The target is a DUF433 domain-containing protein from Cyanobacteriota.

Target sequence: MTMKELEKKLLALTPSEKSQAIQLLVESLSNTWQGIEKTQGVCGGDARIAKTRIPIWSLVNYRIMGANDVRILQEFPHLSAADLANAWAYAEAHPEEIQAAIARNEEP

Starting antibody Fv, with VH and VL each numbered sequentially: VH: QVQLVQSGAEVKKPGASVKVSCKAFGYTFTWHDIHWVRQAPGQGLEWVGWINTFNGRTNYAQKFQGRVTMTRDTSISTAYMELSRLRSDDTAVYYCARDLEDVDDLDIWGQGTMVTVSS VL: DIQMTQSPSSVSASVGDRVTIACRASESIDDNLNWYQQRPGKAPQLLIYAADDLESGVPSRFSGSGSGTDFTLTINSLQPEDFATYYCQQLQNDVATFGGGTKLEIK

A model of the two together, with the target as the first chain:
Amino acid sequence: MTMKELEKKLLALTPSEKSQAIQLLVESLSNTWQGIEKTQGVCGGDARIAKTRIPIWSLVNYRIMGANDVRILQEFPHLSAADLANAWAYAEAHPEEIQAAIARNEEP
Amino acid sequence: QVQLVQSGAEVKKPGASVKVSCKAFGYTFTWHDIHWVRQAPGQGLEWVGWINTFNGRTNYAQKFQGRVTMTRDTSISTAYMELSRLRSDDTAVYYCARDLEDVDDLDIWGQGTMVTVSS
Amino acid sequence: DIQMTQSPSSVSASVGDRVTIACRASESIDDNLNWYQQRPGKAPQLLIYAADDLESGVPSRFSGSGSGTDFTLTINSLQPEDFATYYCQQLQNDVATFGGGTKLEIK
């Protein structure tokens, strides 16, 4: 099916059908973390802020060392507060993943 | 004041090694990686590699594999690049540069270290 | 590795002129393209990141454009301090590549 065929079908939907399709698509995307990516070969495949090379485990590590968001944003001046909020939400939802990543990236 | 300060010029003979230092000031050294870039006289910029300053992992340009070693000493906020088995075409200015991982750019550069390899 | 091709390799221009410098990547790098200025005897300085975003303190006469494989640096109304060498650079898959440089000389 081409994108033109899909567009035609979507625009032909009734308002009720469009609402249901939107809800279905939102539910289908529920496992996607906003602003977070994993790419094999980037940051060792660890979760990172999208479009950066800043892994979530490093940000958590900085916080453990006592850094607050203001200091982090000062050190990474092209990050937004929203980027950090997404990173913290990810870390809270995946605590074992992040702790394992910290352990793999420390040098004893 | 954010800056990178490099060690002084070196004159070496072919077959020797050179170790250039790069000391960071005014920011948290282990939060940002260091790249090394060289420039032969009258030539363009050539990437040598980078080091993760937190854990010491490195990635070298293929041309330099087996001849370059990058290290760091986090206690004095200093990165090092050592190039071995020097030859005359290694004559260049060697720069260190800070990586701002948030947009993949090299925003702060050291002043450069001239390495001259002559017989 | 991604190859970066700059053109022209040199250009002669006068103060007040508009100059355009091109950079082409061998494969798509989205907008992950940086521009650096290097004055004689000095270290390079970042001008533009993410293809079109000016670094802090860079005059508005500099602008960048492009995405994918084709990128452009434009300098409007050249000033004496703009006579330098310009490099494009990408950093994808943890490997950096610079273009060959464009030397901008006073006519």
């Amino acid at each position: 099916m081409t994108m033109k065929e899909l567009e035609k079908k979507l625009l032909a939907l009734t308002p009720s059908e469009k609402s249901q399709a939107i809800q279905l698509l939102v539910e289908s995307l529920s496992n996607t973390w906003q602003g977070i990516e994993k790419t094999q070969g980037v940051c060792g495949g660890d979760a990172r802020i999208a479009k950066t090379r800043i892994p979530i485990w490093s940000l958590v590590n900085y916080r453990i060392m006592g850094a607050n968001d203001v200091r982090i944003l000062q050190e990474f001046p092209h990050l937004s507060a929203a980027d950090l909020a997404n990173a913290w939400a990810y870390a809270e939802a995946h605590p074992e993943e992040i702790q394992a990543a910290i352990a793999r990236n420390e040098e004893p | 004041q954010v800056q990178l300060v490099q060690s002084g010029a070196e004159v070496k003979k072919p077959g020797a090694s050179v170790k250039v230092s790069c000391k960071a000031f005014g920011y948290t050294f282990t939060w940002h990686d260091i790249h090394w870039v060289r420039q032969a006289p009258g030539q363009g910029l050539e990437w040598v590699g980078w080091i993760n300053t937190f854990n010491g992992r490195t990635n070298y340009a293929q041309k330099f594999q087996g001849r370059v070693t990058m290290t760091r000493d986090t206690s004095i906020s200093t990165a090092y690049m050592e190039l071995s088995r020097l030859r005359s075409d290694d004559t260049a200015v060697y720069y260190c540069a800070r990586d701002l991982e948030d947009v993949d750019d090299l925003d702060i550069w050291g002043q450069g270290t001239m390495v001259t390899v002559s017989s | 590795d991604i190859q970066m091709t700059q053109s022209p390799s040199s250009v002669s221009a006068s103060v007040g002129d508009r100059v355009t410098i091109a950079c082409r990547a061998s494969e798509s790098i989205d907008d992950n393209l940086n521009w650096y200025q290097q004055r004689p005897g000095k270290a390079p300085q970042l001008l533009i990141y993410a293809a079109d975003d000016l670094e802090s303190g860079v005059p508005s006469r500099f602008s960048g454009s492009g995405s994918g494989t084709d990128f452009t640096l434009t300098i409007n109304s050249l000033q004496p301090e703009d006579f330098a060498t310009y490099y494009c650079q990408q950093l994808q898959n943890d490997v950096a590549t610079f273009g060959g440089g464009t030397k901008l000389e006073i006519k």

Every structure and binding outcome here comes from computation, with nothing measured by experiment.

## Design 1

The template, meaning the best design so far, is initially the starting Fv. Its VH W31 packs against target Y62, A67, R71, I72 and E75, VH D102 hydrogen-bonds to target H78, VH D104 pairs with target R53, and VL N93 has no steady contact. What does VH W31F + D102A + D104Y + VL N93G do?

It is predicted to weaken binding. VH F31 loses target R71 and I72, while VH A102 and Y104 give up the aspartates' polar bonds. A new backbone hydrogen bond from VL G93 to target R53 apparently cannot compensate.

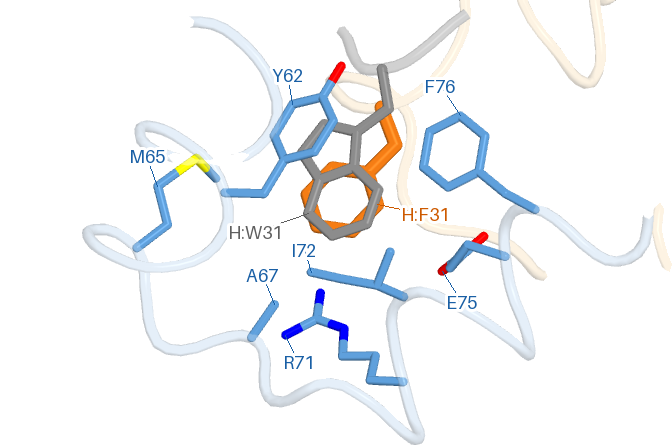
VH W31F near target Y62, R71 and E75, with the old side chain gray, the new one orange and target residues blue. The close-ups each come from a single predicted structure, whose polar contacts are dashed; a bond that most other predictions lack is treated as absent in the text.

## Design 2

VH D33 grazes target R53, VH F54 rests on target W57, and VH D102 and VL Y49 contact target H78. How does VH D33E + F54Y + D102F + VL Y49H fare?

The set is predicted to be deleterious. VH E33 gains a salt bridge to target R53 and VH Y54 a hydrogen bond to target N61, but VH F102 cannot keep the bonds to target H78, which may matter more.

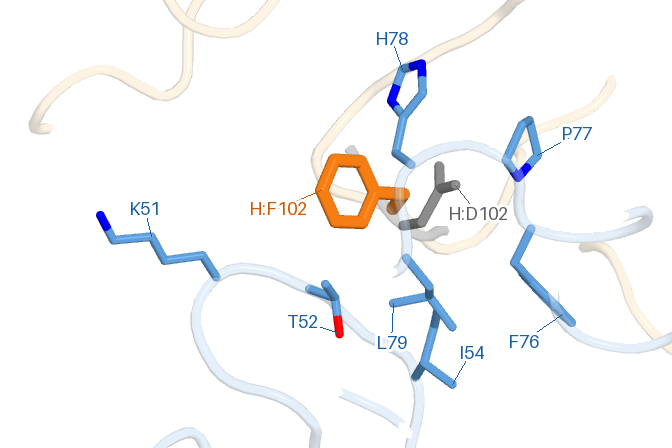
VH D102F near target T52, H78 and L79.

## Design 3

VH D102 lies against target F76, H78 and L79, hydrogen-bonding to the histidine's backbone and side chain. What happens with VH D102P alone?

Predicted binding weakens sharply. Proline touches target T52 and H78 but makes neither bond, and VH E101 loses its backbone bond to target R53. Both the missing carboxylate and proline's rigid backbone probably contribute.

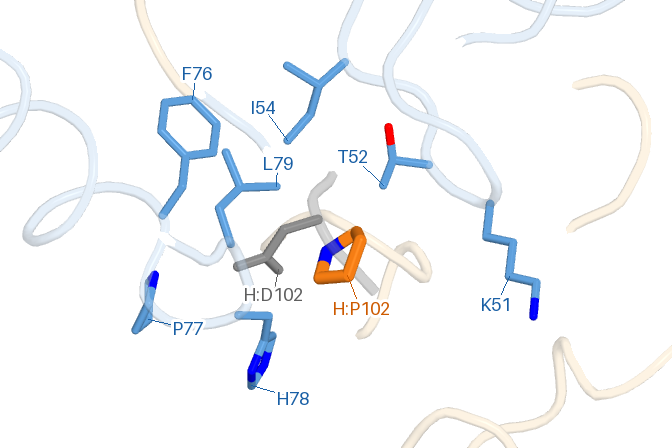
VH D102P near target T52, F76 and H78.

## Design 4

VH W31 covers the patch around target Y62 and I72, while VH E101 leans on target R53 and bonds with it backbone to backbone. What follows from VH W31F + E101G?

The pair is predicted to be neutral, so the template stays. VH G101 keeps the backbone bond, while VH F31 trades target R71 and I72 for F76. Either both substitutions matter little or their effects cancel.

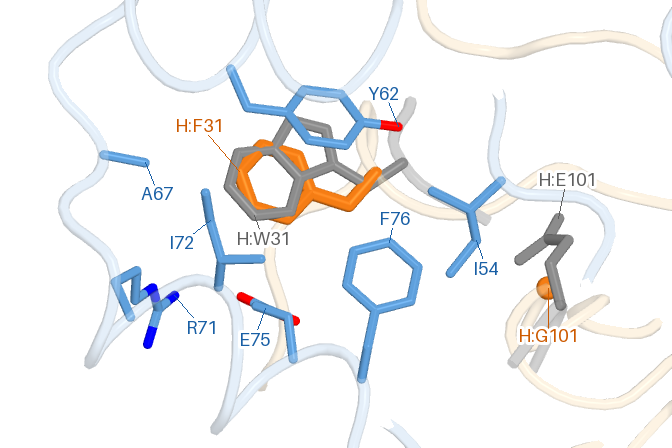
VH W31F + E101G near target I54, Y62 and F76.

## Design 5

VH E101 contacts target R53, and VH V103 touches target H78. Does VH E101Y + V103L help or hurt?

It is predicted to weaken binding. VH Y101 adds contacts with target I54 and F76, and VH L103 stays on target H78, but VH D102 loses target F76. The bulkier residues may displace the aspartate between them.

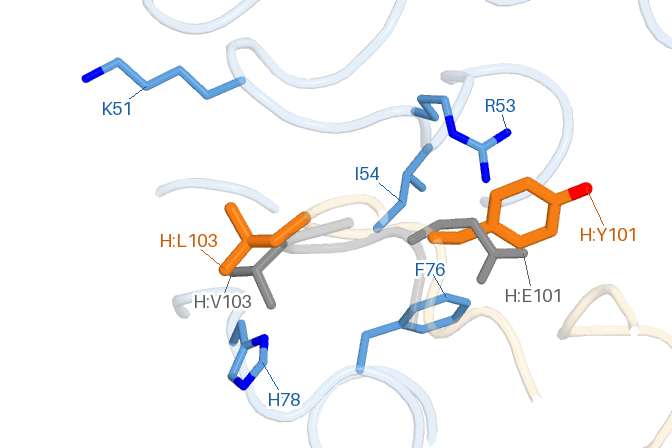
VH E101Y + V103L near target R53, F76 and H78.

## Design 6

VH H32 hydrogen-bonds to target E75, and VH D99 forms a salt bridge with target R53. What comes of VH H32W + D99W?

The pair is predicted to be severely deleterious. The Fv cannot be placed reliably, so its new contacts are unknown. Two large rings plausibly crowd the interface and break its polar pairings.

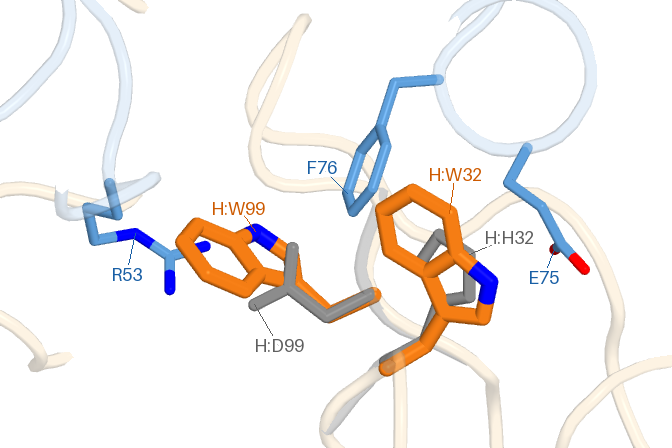
VH H32W + D99W laid onto the template's pose, near target R53, E75 and F76.

## Design 7

VH F54 sits against target W57, and VH D104 is salt-bridged to target R53. Which way does VH F54Y + D104L move binding?

It is predicted to strengthen binding and becomes the template. VH Y54 keeps the ring contact and adds a hydrogen bond to target N61, while VH L104 touches target R53 without a charge pair. The hydroxyl is a plausible contributor, perhaps masked in design 2, though neither substitution is tested alone.

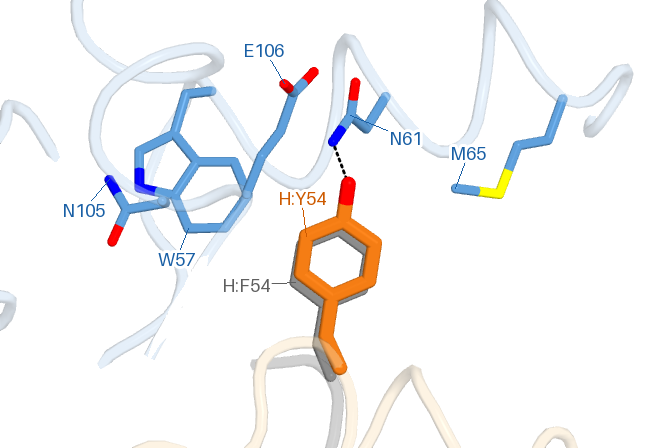
VH F54Y near target W57, N61 and M65.

## Design 8

VH N55 hydrogen-bonds to the backbone of target N105. VH R57 bonds to target R104, N105 and E107 and touches P108. What is the effect of VH N55Q + R57F?

Binding is predicted to weaken. VH Q55 preserves the asparagine's contacts, but VH F57 finds no lasting partner. The likely cost is arginine's hydrogen-bond donors, which a phenyl ring lacks.

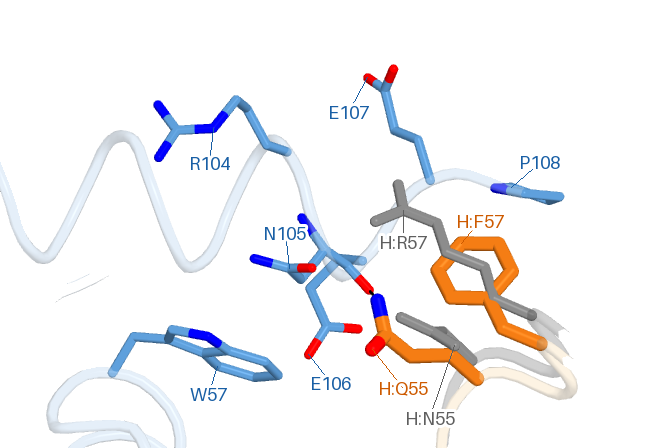
VH N55Q + R57F near target R104, N105 and E107.

## Design 9

VH N55 and R57 hold the target's C-terminal stretch, while VH L100 and D102 meet its loop around H78. How about VH N55S + R57I + L100V + D102L?

This is predicted to weaken binding greatly. VH S55 and V100 only brush the target, and VH I57 and L102 pack without hydrogen bonds. Losing polar anchors in two regions probably explains the drop.

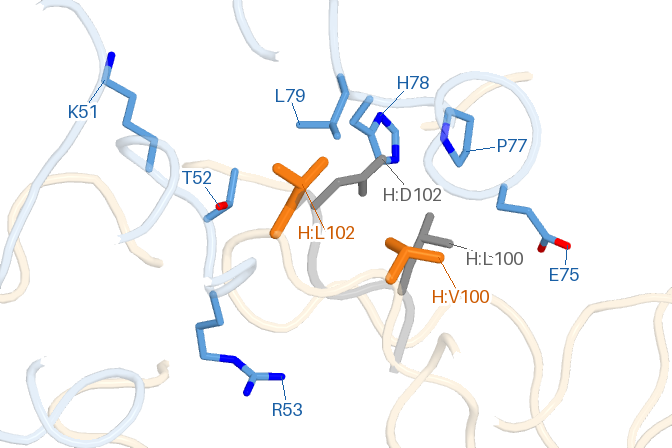
VH L100V + D102L near target T52, P77 and H78.

## Design 10

In this template, VH E101 contacts target R53 only through a bond between their backbones. What does VH E101G do by itself?

The substitution is predicted to be beneficial and is carried forward. The backbone bond survives, and VL Y49 replaces VL E55 as a hydrogen-bond partner of target H78. Glycine may let the loop settle more comfortably while shedding an unpaired charge, which hints that VH W31F offsets a gain in design 4.

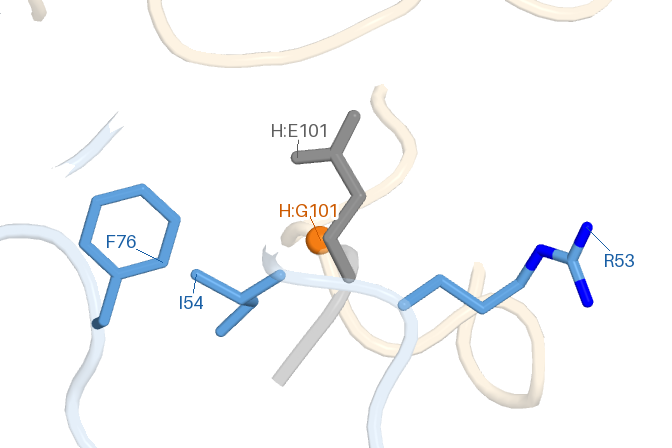
VH E101G near target R53, I54 and F76.

## Design 11

VH W31 now spans target Y62, A67, R71, I72, E75 and F76. How does VH W31Y compare?

Tyrosine is predicted to be deleterious. It loses target A67, R71 and I72, and neighbouring VH H32 loses a hydrogen bond to target E75. A single ring seems too small for this patch.

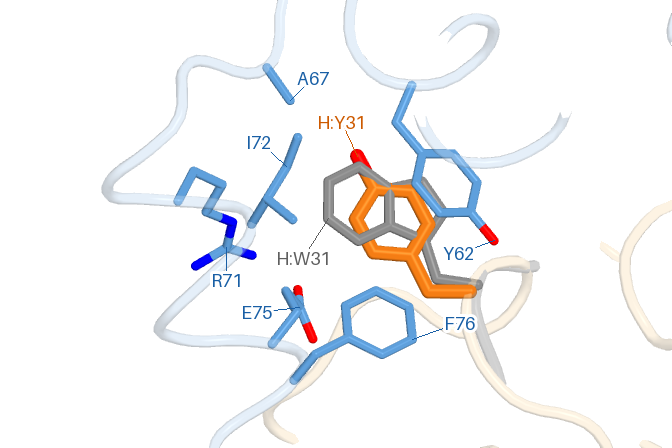
VH W31Y near target Y62, A67 and I72.

## Design 12

VH Y54 contacts target W57 and N61, and VH L100 rests on target P77. VH L104 and VL Q92 have no stable partners. What results from VH Y54E + L100S + L104D + VL Q92E?

Predicted binding is much weaker. VH D104 and VL E92 both form salt bridges with target R53, but VH E54 disengages and VH S100 hardly reaches the target. Extra charge pairs apparently cannot replace the lost packing.

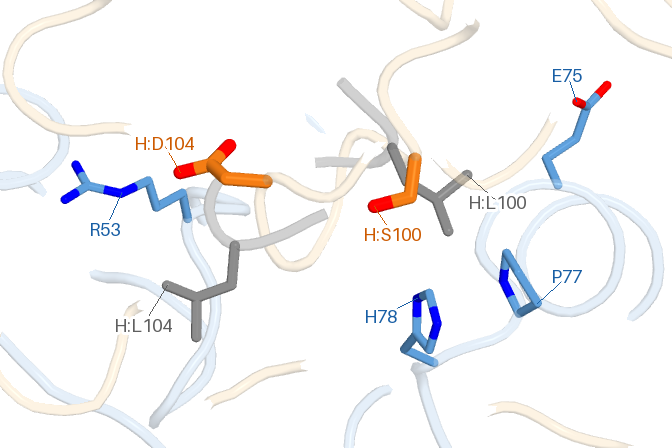
VH L100S + L104D near target R53, P77 and H78.

## Design 13

VH W31 fills the patch around target I72, and VH N55 bonds to target N105. VH V103 and VL N93 make no consistent contact. Where does VH W31Y + N55S + V103I + VL N93G lead?

The combination is predicted to be strongly deleterious. VH I103 reaches target H78, but VH Y31 covers less surface, and VH S55, H32 and R57 each lose a hydrogen bond. These losses probably add up.

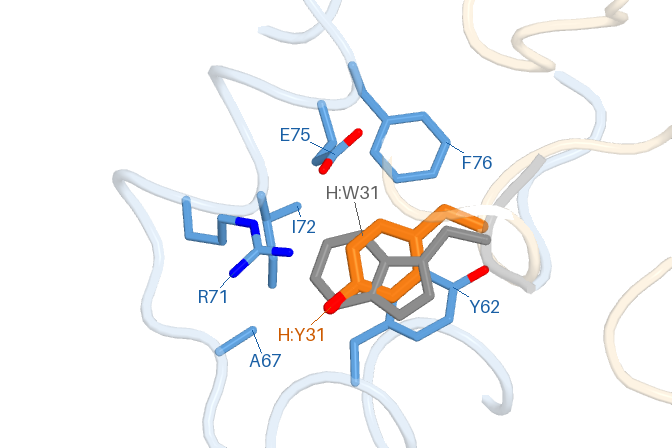
VH W31Y near target Y62, E75 and F76.

## Design 14

VL Y49 hydrogen-bonds to target H78, and VL D94 pairs with target R53. VH L104 and VL V95 lack steady contacts. What should we expect from VH L104D + VL Y49F + D94I + V95I?

The set is predicted to strengthen binding, and all four substitutions enter the template. VH D104 regains its salt bridge to target R53 as VL I94 gives one up. VL F49 still packs against target H78, and VL I95 remains unengaged. The bridge may be better placed on VH, but the contacts do not clearly explain the gain.

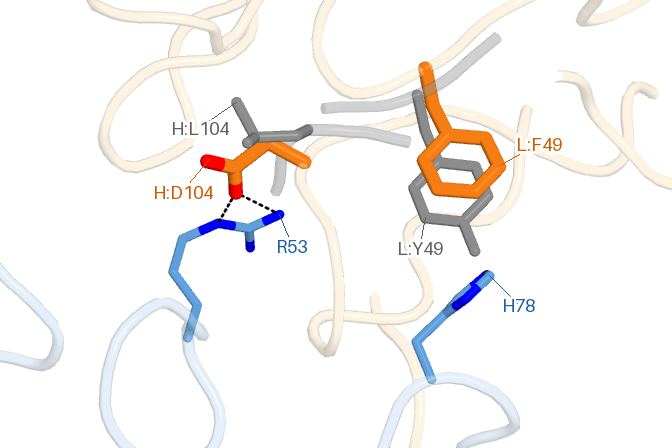
VH L104D + VL Y49F near target R53 and H78.

## Design 15

VH W31 covers the target's Y62 patch, and VH Y54, N55 and V103 touch target W57, N105 and H78, respectively. How does VH W31Y + Y54E + N55S + V103I turn out?

It is predicted to weaken binding drastically, and no dependable structure of the complex emerges. Earlier designs suggest that the first three substitutions each remove useful contacts.

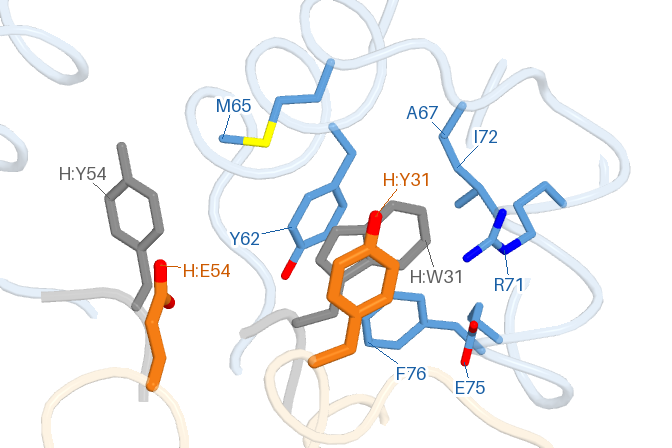
VH W31Y + Y54E near target Y62, M65 and E75.

## What the predictions favor

Design 14 is the best overall, with far stronger predicted binding than the start. It carries VH F54Y + E101G + VL Y49F + D94I + V95I, with VH position 104 back to aspartate.

Final sequence: VH: QVQLVQSGAEVKKPGASVKVSCKAFGYTFTWHDIHWVRQAPGQGLEWVGWINTYNGRTNYAQKFQGRVTMTRDTSISTAYMELSRLRSDDTAVYYCARDLGDVDDLDIWGQGTMVTVSS VL: DIQMTQSPSSVSASVGDRVTIACRASESIDDNLNWYQQRPGKAPQLLIFAADDLESGVPSRFSGSGSGTDFTLTINSLQPEDFATYYCQQLQNIIATFGGGTKLEIK

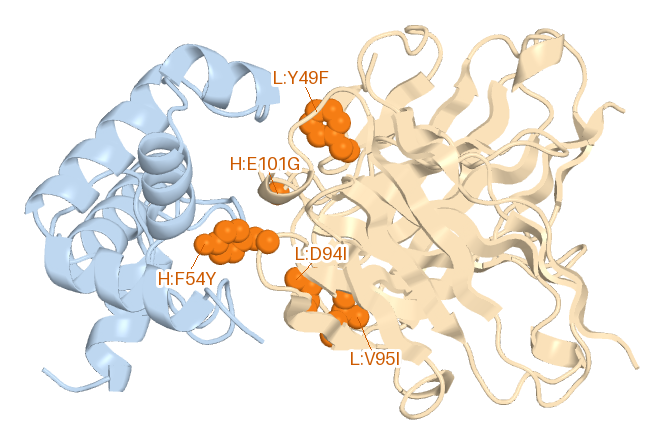
The final complex, with the target pale blue, the binder pale orange and side chains that differ from the start as orange spheres.

The predictions favor large aromatics against the target's helices: VH W31 on the patch from target Y62 to F76, and VH Y54 against target W57 and N61. Around them, they favor hydrogen bonds from VH T28 and H32 to target E75, and from VH N55 and R57 to the target's C-terminal stretch.

In CDR-H3, the preferred pattern is VH L100 on target P77, a flexible VH G101, and VH D102 bonded to target H78, with VH V103 and VL F49 packing alongside. VH D99 and D104 supply the negative charge for target R53.

Designs fare worse in the predictions when they replace VH D102, shrink VH W31 to tyrosine, or include substitutions that strip hydrogen bonds from CDR-H2 or put bulky rings in CDR-H3. Extra salt bridges to target R53 do not appear to repay such losses.